# Tuning a minibinder against a DUF1264 domain protein

The starting design is an 82-residue helical minibinder that rests its second and third helices against a DUF1264 domain protein from Dikarya.

Target sequence: MSDIPTDNNNVPGDPRTAKSRVLEGGASMVQDFTPTQQICAHLNAFHVYADDPTRCVEANHYCAHVTEGKILPHLRQCLLYDSTKPNARLLGVEYMITPRLFQTLPPEERKLWHTHEYEVKSGMLIMPAPALVPDAAWDAAETAEMRDIIPLYGKTYHFWQVDRGDQVPLGPPQLMGSFTSDERVRMAHPGGLDGLCQERNERFGTDHRVKAEKRRDIESPETHPDADAMWK

Starting binder sequence: DDDDDDKKKIMKKAKKIVRKMKKLMKKLQNSDDKEEKDQLAKRIVKLLMRLTFLVKKGGNDDELKDILEDAKDEVDEVFAKN

Structure prediction before any mutation:
Amino acid sequence: MSDIPTDNNNVPGDPRTAKSRVLEGGASMVQDFTPTQQICAHLNAFHVYADDPTRCVEANHYCAHVTEGKILPHLRQCLLYDSTKPNARLLGVEYMITPRLFQTLPPEERKLWHTHEYEVKSGMLIMPAPALVPDAAWDAAETAEMRDIIPLYGKTYHFWQVDRGDQVPLGPPQLMGSFTSDERVRMAHPGGLDGLCQERNERFGTDHRVKAEKRRDIESPETHPDADAMWK
Amino acid sequence: DDDDDDKKKIMKKAKKIVRKMKKLMKKLQNSDDKEEKDQLAKRIVKLLMRLTFLVKKGGNDDELKDILEDAKDEVDEVFAKN
């Protein structure tokens, strides 16, 4: 069995020659990374551990939208990272589904899913602004996207409990939920939502309170009682 | 000479993007449909980001930068009123 990159027998500083490096580079440049290129949205929020509501972590969501097929009319699938830096740790994954799909799930499965109402209405959930887009235009596009997101249910698992300081991803996957109220945020952060978001807001040049005001007129969805089971 | 051809292609694409953006902004200003306005807002912002990328690809040429700044100003004005 051959490991890529392959056919190398060089030195000096060798053991990988200029020839060997060229071959590896060539193979990498022709590989198809299409699924990862489908990511079309960056979202930032905080996830709380379903089994320990005193712990939460910031998560950067990189989401693709899956709209193909009549059976799966709208699914979002997100890779989760602990930062926006090149060496960010891959936390886990999240799937978001429509209320229609959620209704088709068995009761035990529904209990794994959380809502997004509080995250949207409170301004906790943001789309970090790209450089060089006027603030008013970005805010309008973000608010439009939040109107699309607020009715969705999410299912989130983290594999790397980065808040423990683990140097590798240890332990079983952890079910994560969303905060559903200011009081529940305070269980994990004594400074509440304002304290939790302070450093994140500074880092992205944003203010969750301004976003909450802009989202005031977004209609809160009716939500299924099985969702957000960690709080019930 | 090769640089001139590439710059010409990039400029042509940039102007096409701007024309599309102006068309969508006019639709947005004339719309009373919240769902339509939401979709137009997302499309306009996407085109502005494409224009930004295209200007960087063109080496931040002064004429391309002017086109981008004019587009950003127009977008800002349209969304500040709505």
């Amino acid at each position: 069995m051959s490991d890529i990159p392959t056919d190398n027998n060089n030195v000096p500083g060798d053991p990988r020659t200029a020839k060997s490096r060229v071959l590896e580079g060539g193979a990498s440049m022709v590989q198809d990374f299409t699924p990862t290129q489908q990511i079309c949205a960056h979202l930032n929020a905080f996830h709380v551990y379903a089994d320990d509501p005193t712990r939460c972590v910031e998560a950067n969501h990189y989401c693709a939208h899956v709209t193909e097929g009549k059976i799966l009319p709208h699914l979002r699938q997100c890779l989760l990272y602990d930062s926006t830096k090149p060496n960010a740790r891959l936390l886990g994954v999240e799937y978001m589904i429509t209320p229609r799909l959620f209704q088709t799930l068995p009761p035990e499965e529904r209990k794994l899913w959380h809502t997004h109402e509080y995250e949207v209405k409170s301004g906790m959930l943001i789309m970090p602004a790209p450089a060089l887009v006027p603030d008013a235009a970005w805010d309008a596009a973000e608010t439009a996207e939040m109107r699309d997101i607020i009715p969705l249910y999410g299912k989130t698992y983290h594999f790397w409990q980065v808040d423990r300081g683990d140097q590798v991803p240890l332990g079983p996957p952890q079910l994560m939920g969303s905060f559903t109220s200011d009081e529940r945020v305070r269980m994990a952060h004594p400074g509440g939502l304002d304290g939790l978001c302070q450093e994140r807001n500074e880092r992205f040049g944003t203010d969750h309170r301004v976003k909450a005001e802009k989202r005031r007129d977004i209609e809160s969805p009716e939500t299924h009682p099985d969702a957000d089971a960690m709080w019930k | 000479d090769d640089d001139d051809d590439d710059k010409k292609k990039i400029m042509k694409k940039a102007k096409k993007i701007v024309r599309k953006m102006k068309k969508l902004m006019k639709k947005l200003q004339n719309s009373d449909d919240k769902e339509e306005k939401d979709q137009l807002a997302k499309r306009i912002v996407k085109l502005l980001m494409r224009l930004t990328f295209l200007v960087k690809k063109g080496g931040n040429d002064d004429e391309l930068k002017d086109i981008l700044e004019d587009a950003k100003d127009e977008v800002d004005e349209v969304f500040a009123k709505n």

Binder helix 2 follows an alanine-rich target helix, from A137 and W138 to the charged E145, R147 and D148. It also reaches the preceding target loop, P130 to P134. Binder helix 3 meets that loop and the first turns of the target helix.

All structures and binding effects here are computed, and none has been checked by experiment. Each variant is built on and compared with the current lead, the best design up to that point.

## V75→T

Problem: Binder V75, in helix 3, grazes target P134 and A137. Would you keep the V75→T variant or drop it?

Solution: Either way; predicted binding hardly shifts, and the current lead stays. T75 brushes only target A137. Threonine resembles valine in size and branching, which may be enough here.

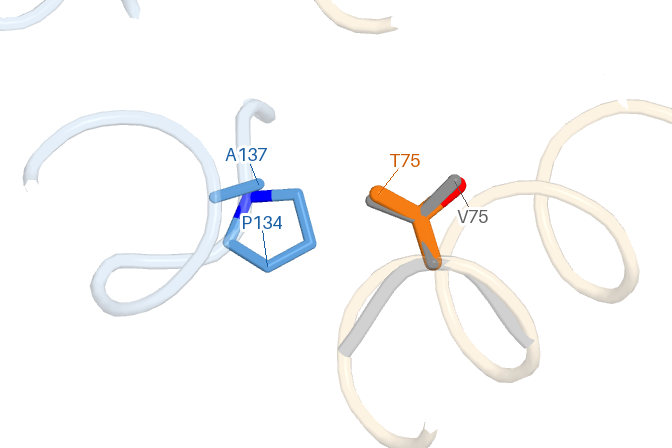
V75→T near target P134 and A137, with the old side chain gray, the new one orange and target residues blue. These views use one predicted model apiece and draw its polar contacts as dashes; the discussion ignores those that don't recur across predictions.

## V75→A

Problem: Alanine shortens the same binder side chain beside target P134 and A137. Does V75→A strengthen binding?

Solution: No, predicted binding gets weaker, so valine stays. A75 has no lasting target contact, although binder D38 gains contact with target R147. Since threonine is tolerated, the loss probably reflects missing bulk.

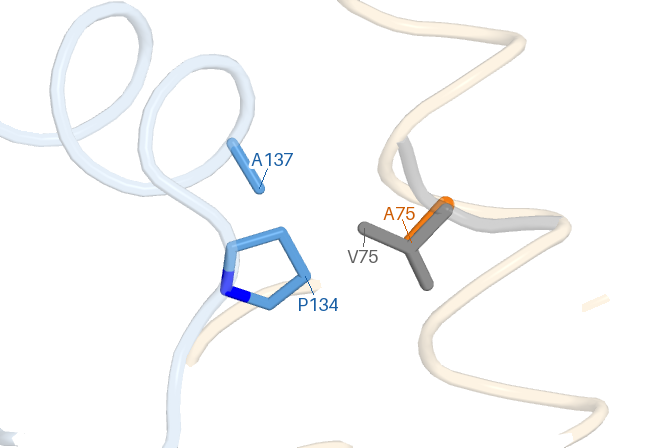
V75→A beside target P134 and A137.

## K72→R

Problem: Binder K72, in helix 3, lies against target L132. Does K72→R raise, lower or preserve binding?

Solution: It raises predicted binding, and R72 joins the current lead. Arginine still touches target L132 and adds a hydrogen bond to its backbone. Its longer reach and multiple donor groups plausibly help secure the loop.

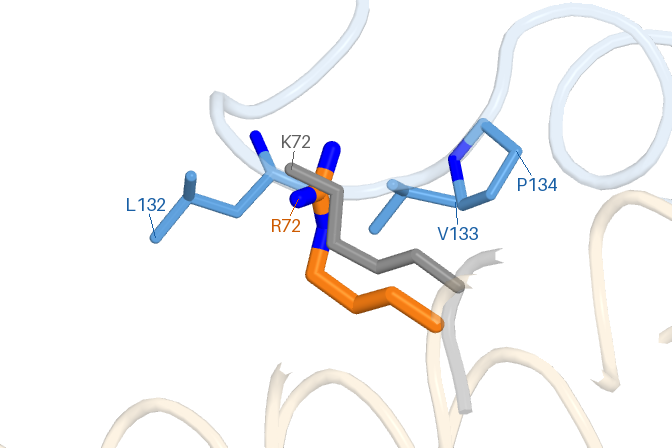
K72→R with target L132, V133 and P134.

## D38→N

Problem: Binder D38, in helix 2, contacts target A144 and forms a salt bridge with target R147. Would D38→N likely compromise the binder's hold?

Solution: Yes, the predicted hold is far weaker, and aspartate stays. N38 touches target A144 but loses the salt bridge. Binder E35 now pairs with target R147, and binder K34 with target D217, apparently without compensating. Asparagine is nearly the same size as aspartate, which points to the lost charge.

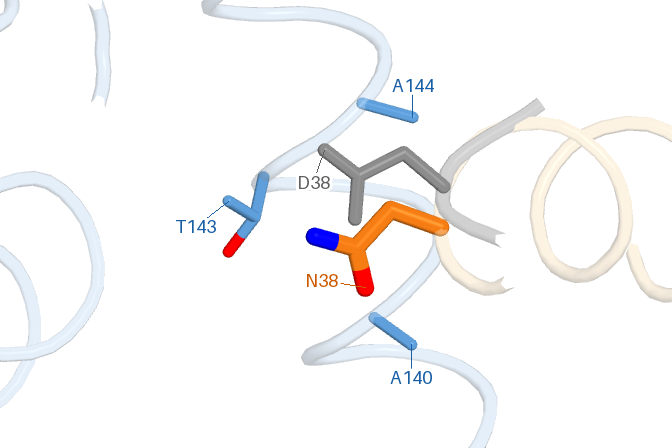
D38→N with target A140, T143 and A144, the old binder overlaid on the new pose.

## D38→I

Problem: Isoleucine puts a branched hydrocarbon where binder D38 meets target A144 and R147. Will the target be bound less tightly after D38→I?

Solution: Yes, far less tightly in the prediction, so D38 remains. The binder cannot be placed reliably, leaving its contacts unknown. As with asparagine, losing the charged partner for target R147 is a likely cause.

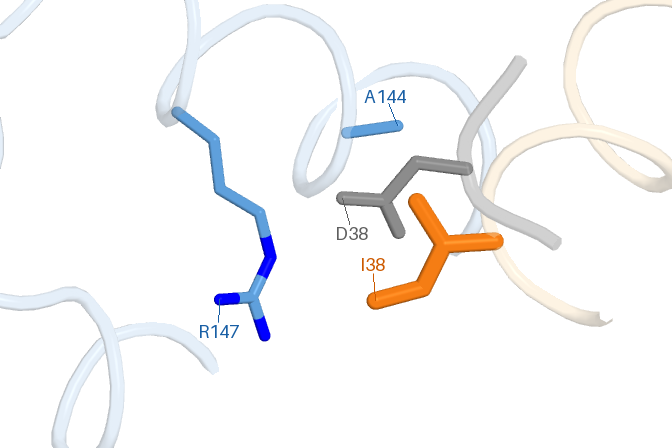
D38→I beside target A144 and R147.

## V45→A

Problem: Binder V45, in helix 2, nestles among target V133, A137, W138 and A141. If we introduce V45→A, should we expect the binder to improve?

Solution: No, expect a steep decline; the current lead keeps valine. No dependable bound arrangement emerges. Removing two methyl groups probably leaves a gap in the middle of the hydrophobic interface.

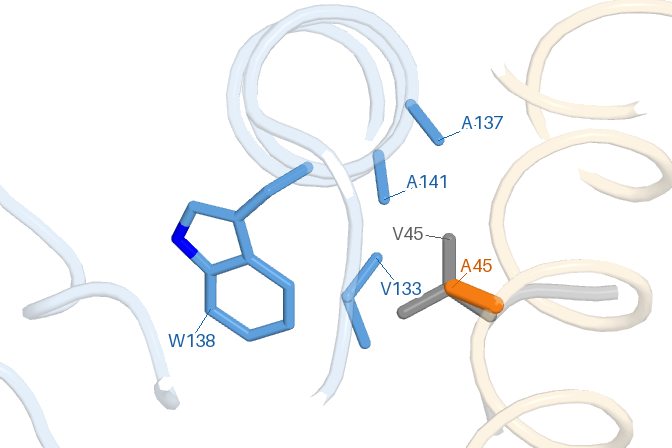
V45→A among target V133, A137, W138 and A141.

## A41→T

Problem: Binder A41, in helix 2, rests on target A140. Would you keep the A41→T variant or drop it?

Solution: Keep it; predicted binding improves, and T41 is carried forward. It reaches both target A140 and A141, while binder K42 loses contact with target A141 and binder V45 with target V133. A slightly larger side chain may better fill the space over these small alanines.

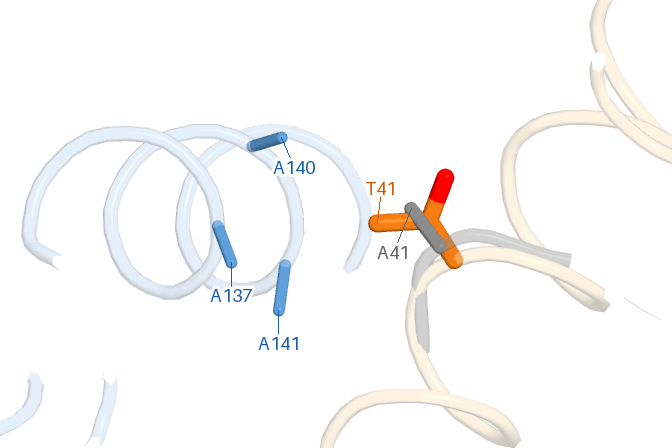
A41→T facing target A137, A140 and A141.

## K46→R

Problem: Binder K46, in helix 2, has no persistent contact with the target. Does K46→R strengthen binding?

Solution: No, modeled binding stays about the same, and lysine is retained. Arginine finds no regular partner either, so a swap that conserves charge presumably has little to act on.

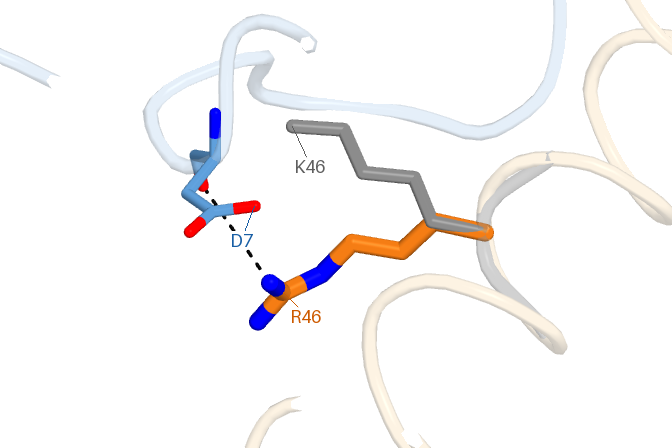
K46→R with target D7, the old binder overlaid on the new pose.

## V45→I and D76→L

Problem: Binder V45 contacts target A137, W138 and A141, while binder D76, in helix 3, lies against target P134. Do V45→I and D76→L together raise, lower or preserve binding?

Solution: They lower predicted binding sharply, and neither is kept. The binder's placement is too uncertain to read contacts. Isoleucine might crowd a snug site, or leucine might disturb the fit at the loop, but this variant cannot separate the two.

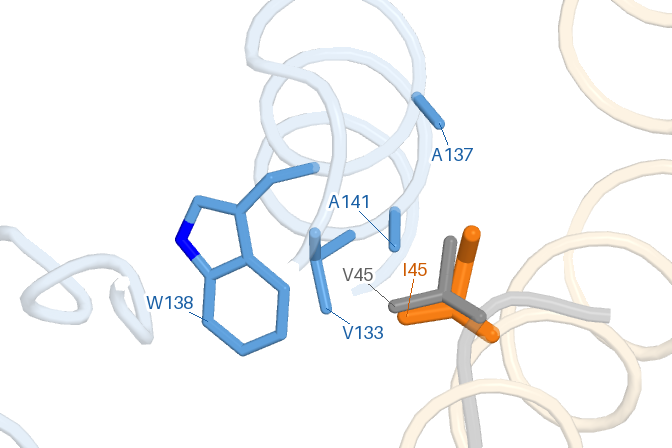
V45→I among target V133, A137, W138 and A141.

## K42→R

Problem: Binder K42, in helix 2, touches target A144 and forms salt bridges with target E145 and D148. Would K42→R likely compromise the hold?

Solution: Yes, the hold is expected to weaken, so lysine stays. R42 retains both salt bridges and adds a hydrogen bond to the backbone of target A144, though it sits less closely against target E145. These contacts do not clearly explain the decline.

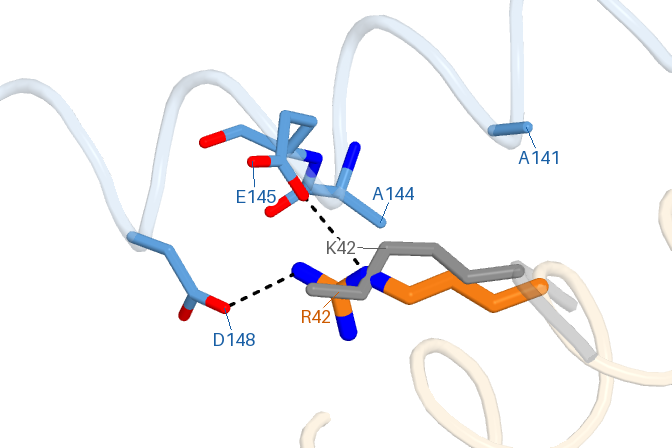
K42→R with target A141, A144, E145 and D148.

## K34→R and T52→I

Problem: Toward opposite ends of helix 2, binder K34 lies against the like-charged target R147, and binder T52 touches target L132. Will the target be bound less tightly after K34→R and T52→I?

Solution: No, more tightly by prediction, and both changes enter the current lead. Each residue keeps its partner, and R34 still faces a positive charge. Isoleucine may suit the nonpolar target L132 better, and arginines can stack despite their charges, but neither change can be credited alone.

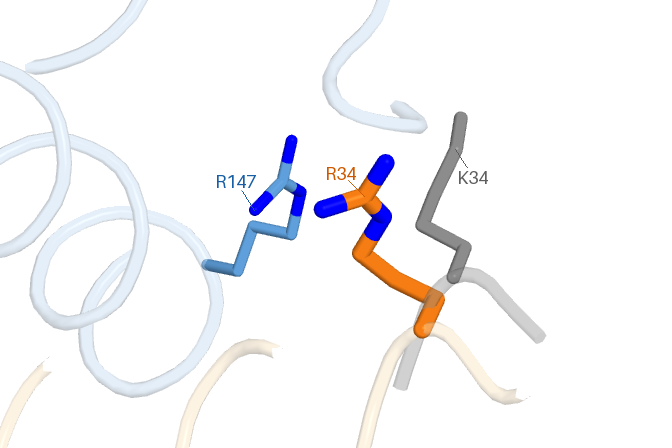
K34→R beside target R147.

## F53→H

Problem: Binder F53, in helix 2, makes no sustained target contact. If we introduce F53→H, should we expect improvement?

Solution: No, expect no meaningful difference; F53 remains. Histidine also stays largely clear of the target, which probably explains why a smaller, more polar ring matters so little.

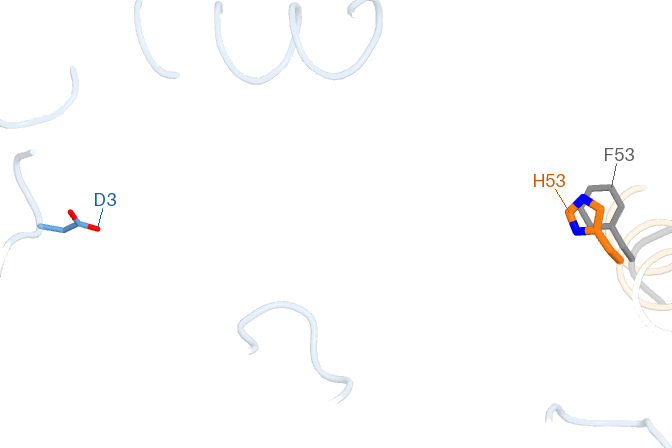
F53→H with target D3.

## F79→I

Problem: Binder F79, in helix 3, spreads over target A136, A137 and A140. Would you keep the F79→I variant or drop it?

Solution: Drop it; predicted binding suffers. I79 reaches only target A137, and the binder shifts position. A broad aromatic ring seems to cover this alanine patch better than a shorter, branched side chain.

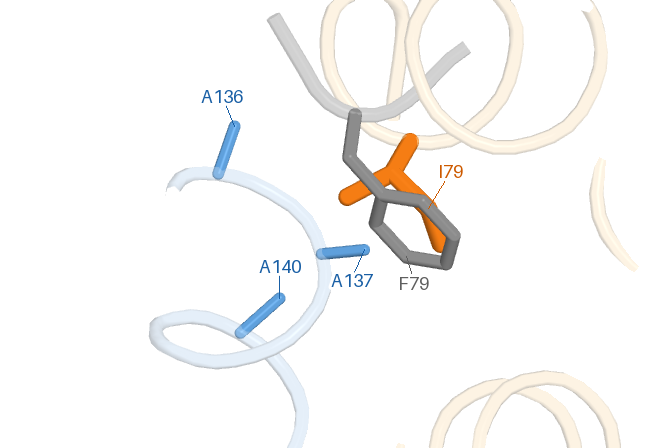
F79→I over target A136, A137 and A140.

## D76→L

Problem: Binder D76 sits against target P134. Does D76→L on its own strengthen binding?

Solution: No, computed binding gets much weaker, and aspartate stays. L76 still touches target P134, but other contacts rearrange. Binder L48, R72 and F79 lose their packing against target V133, L132 and A136, respectively. Binder I52 now meets target V133, binder R72 meets target P134, and binder Q39 hydrogen-bonds to target D148.

Aspartate may help orient binder R72, one helical turn away. This change could account for the earlier decline alongside V45→I, whose own effect remains unknown.

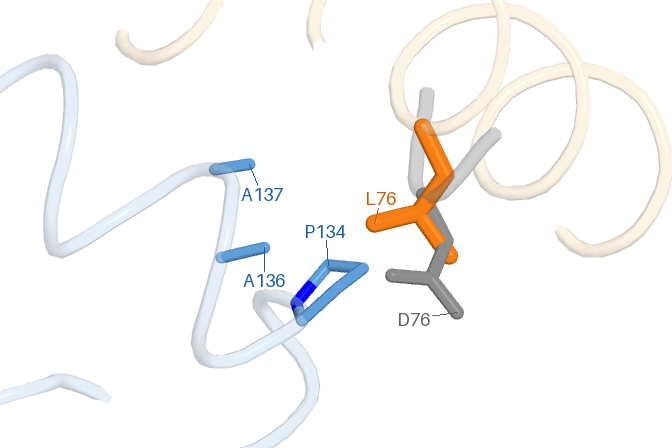
D76→L near target P134, A136 and A137.

## K42→E

Problem: Binder K42 contacts target A144 and pairs with the acidic target E145 and D148. Does reversing its charge with K42→E raise, lower or preserve binding?

Solution: It lowers predicted binding, so K42 is retained. E42 still touches target A144 and hydrogen-bonds to the backbone of target E145, but the salt bridges give way to neighboring negative charges. Repulsion is a likely cause, although the arginine result suggests that shape matters too.

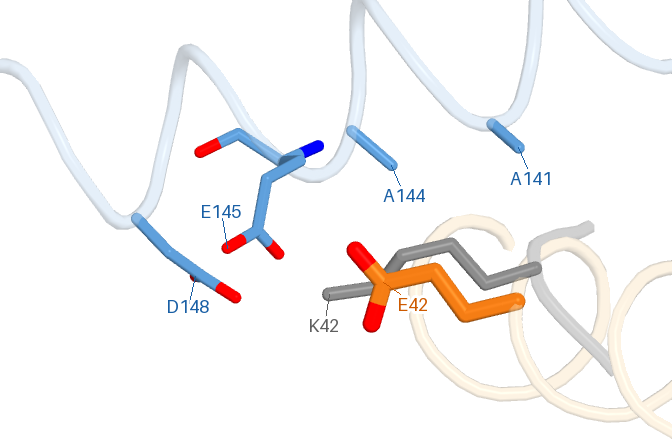
K42→E with target A141, A144, E145 and D148.

## T41→M and K56→N

Problem: In helix 2, binder T41 covers target A140 and A141, while binder K56 has no regular target partner. Would T41→M with K56→N likely compromise the hold?

Solution: Yes, the modeled hold loosens, and both are dropped. M41 only skims target A140, A141 and A144, and N56 remains unengaged. Methionine may be too long to settle here, but a contribution from K56→N cannot be excluded.

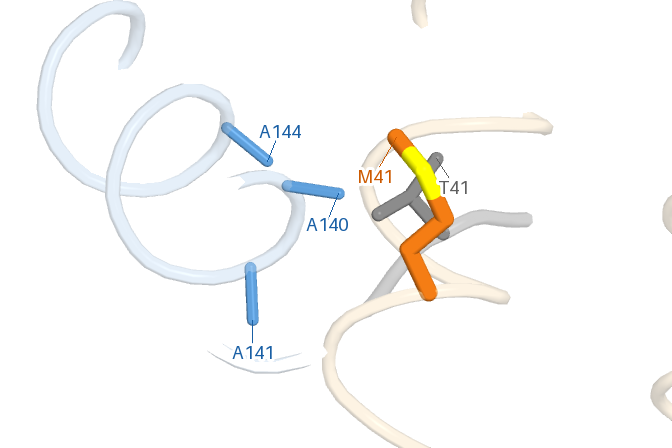
T41→M facing target A140, A141 and A144.

## D38→E

Problem: Binder D38 touches target A144 and pairs with target R147, close to the like-charged target D148. Will the target be bound less tightly after D38→E?

Solution: Yes, less tightly in the prediction, so aspartate stays. E38 keeps the contact with target A144 and the salt bridge, and is no longer close to target D148. Binder V75 also settles against target P134. These contacts show no obvious fault; perhaps the longer side chain costs more to hold still. The decline is milder than with asparagine or isoleucine, consistent with charge mattering most.

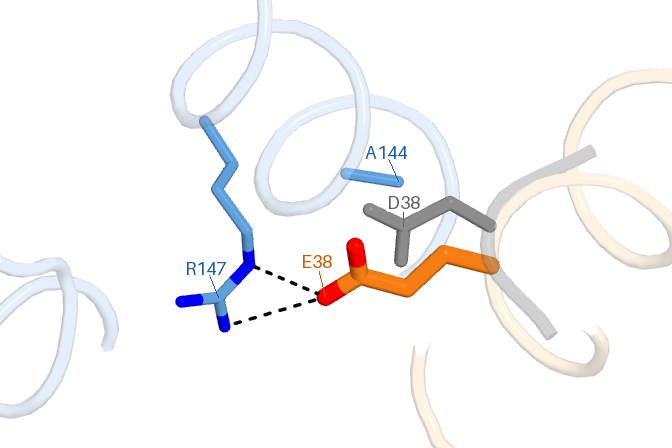
D38→E beside target A144 and R147.

## The final design

The best design carries K34→R, A41→T, T52→I and K72→R. It is predicted to bind far better than the starting design, and its interface is modeled with confidence.

Final binder sequence: DDDDDDKKKIMKKAKKIVRKMKKLMKKLQNSDDREEKDQLTKRIVKLLMRLIFLVKKGGNDDELKDILEDARDEVDEVFAKN

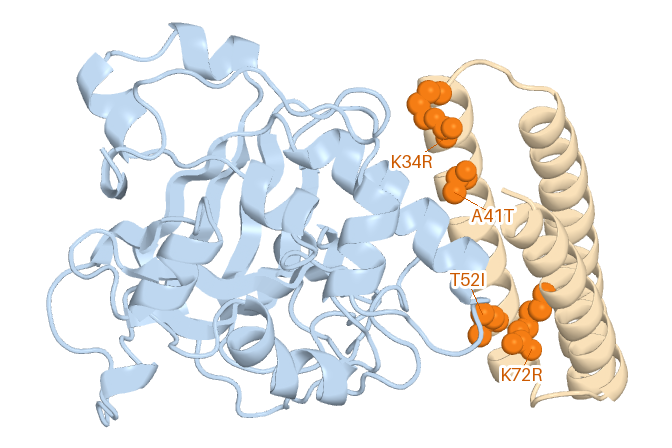
The final complex, with the target pale blue, the binder pale orange and side chains that differ from the start as orange spheres.

## What this target wants from a binder

At the charged end of the target helix, the predictions favor a short acid at binder position 38, facing target R147, and lysine at position 42, facing target E145 and D148. Avoid neutralizing the first or reversing the second. Even glutamate at 38 and arginine at 42 weaken predicted binding.

Across the nonpolar middle, they favor closely fitted side chains on the binder: threonine at 41, valine at 45, an aromatic ring at 79 and something valine-sized at 75. Avoid alanine at 45 or 75 and isoleucine at 79, and treat methionine at 41 with caution.

At the target loop, binder L48 and M49 supply hydrophobic contacts, though neither is varied. Binder I52 joins them, with support only as a pair with the distant R34. Here the predictions favor arginine at binder position 72, to reach the backbone of target L132, and keeping aspartate at 76, where leucine is strongly disfavored despite the nonpolar target P134 beside it.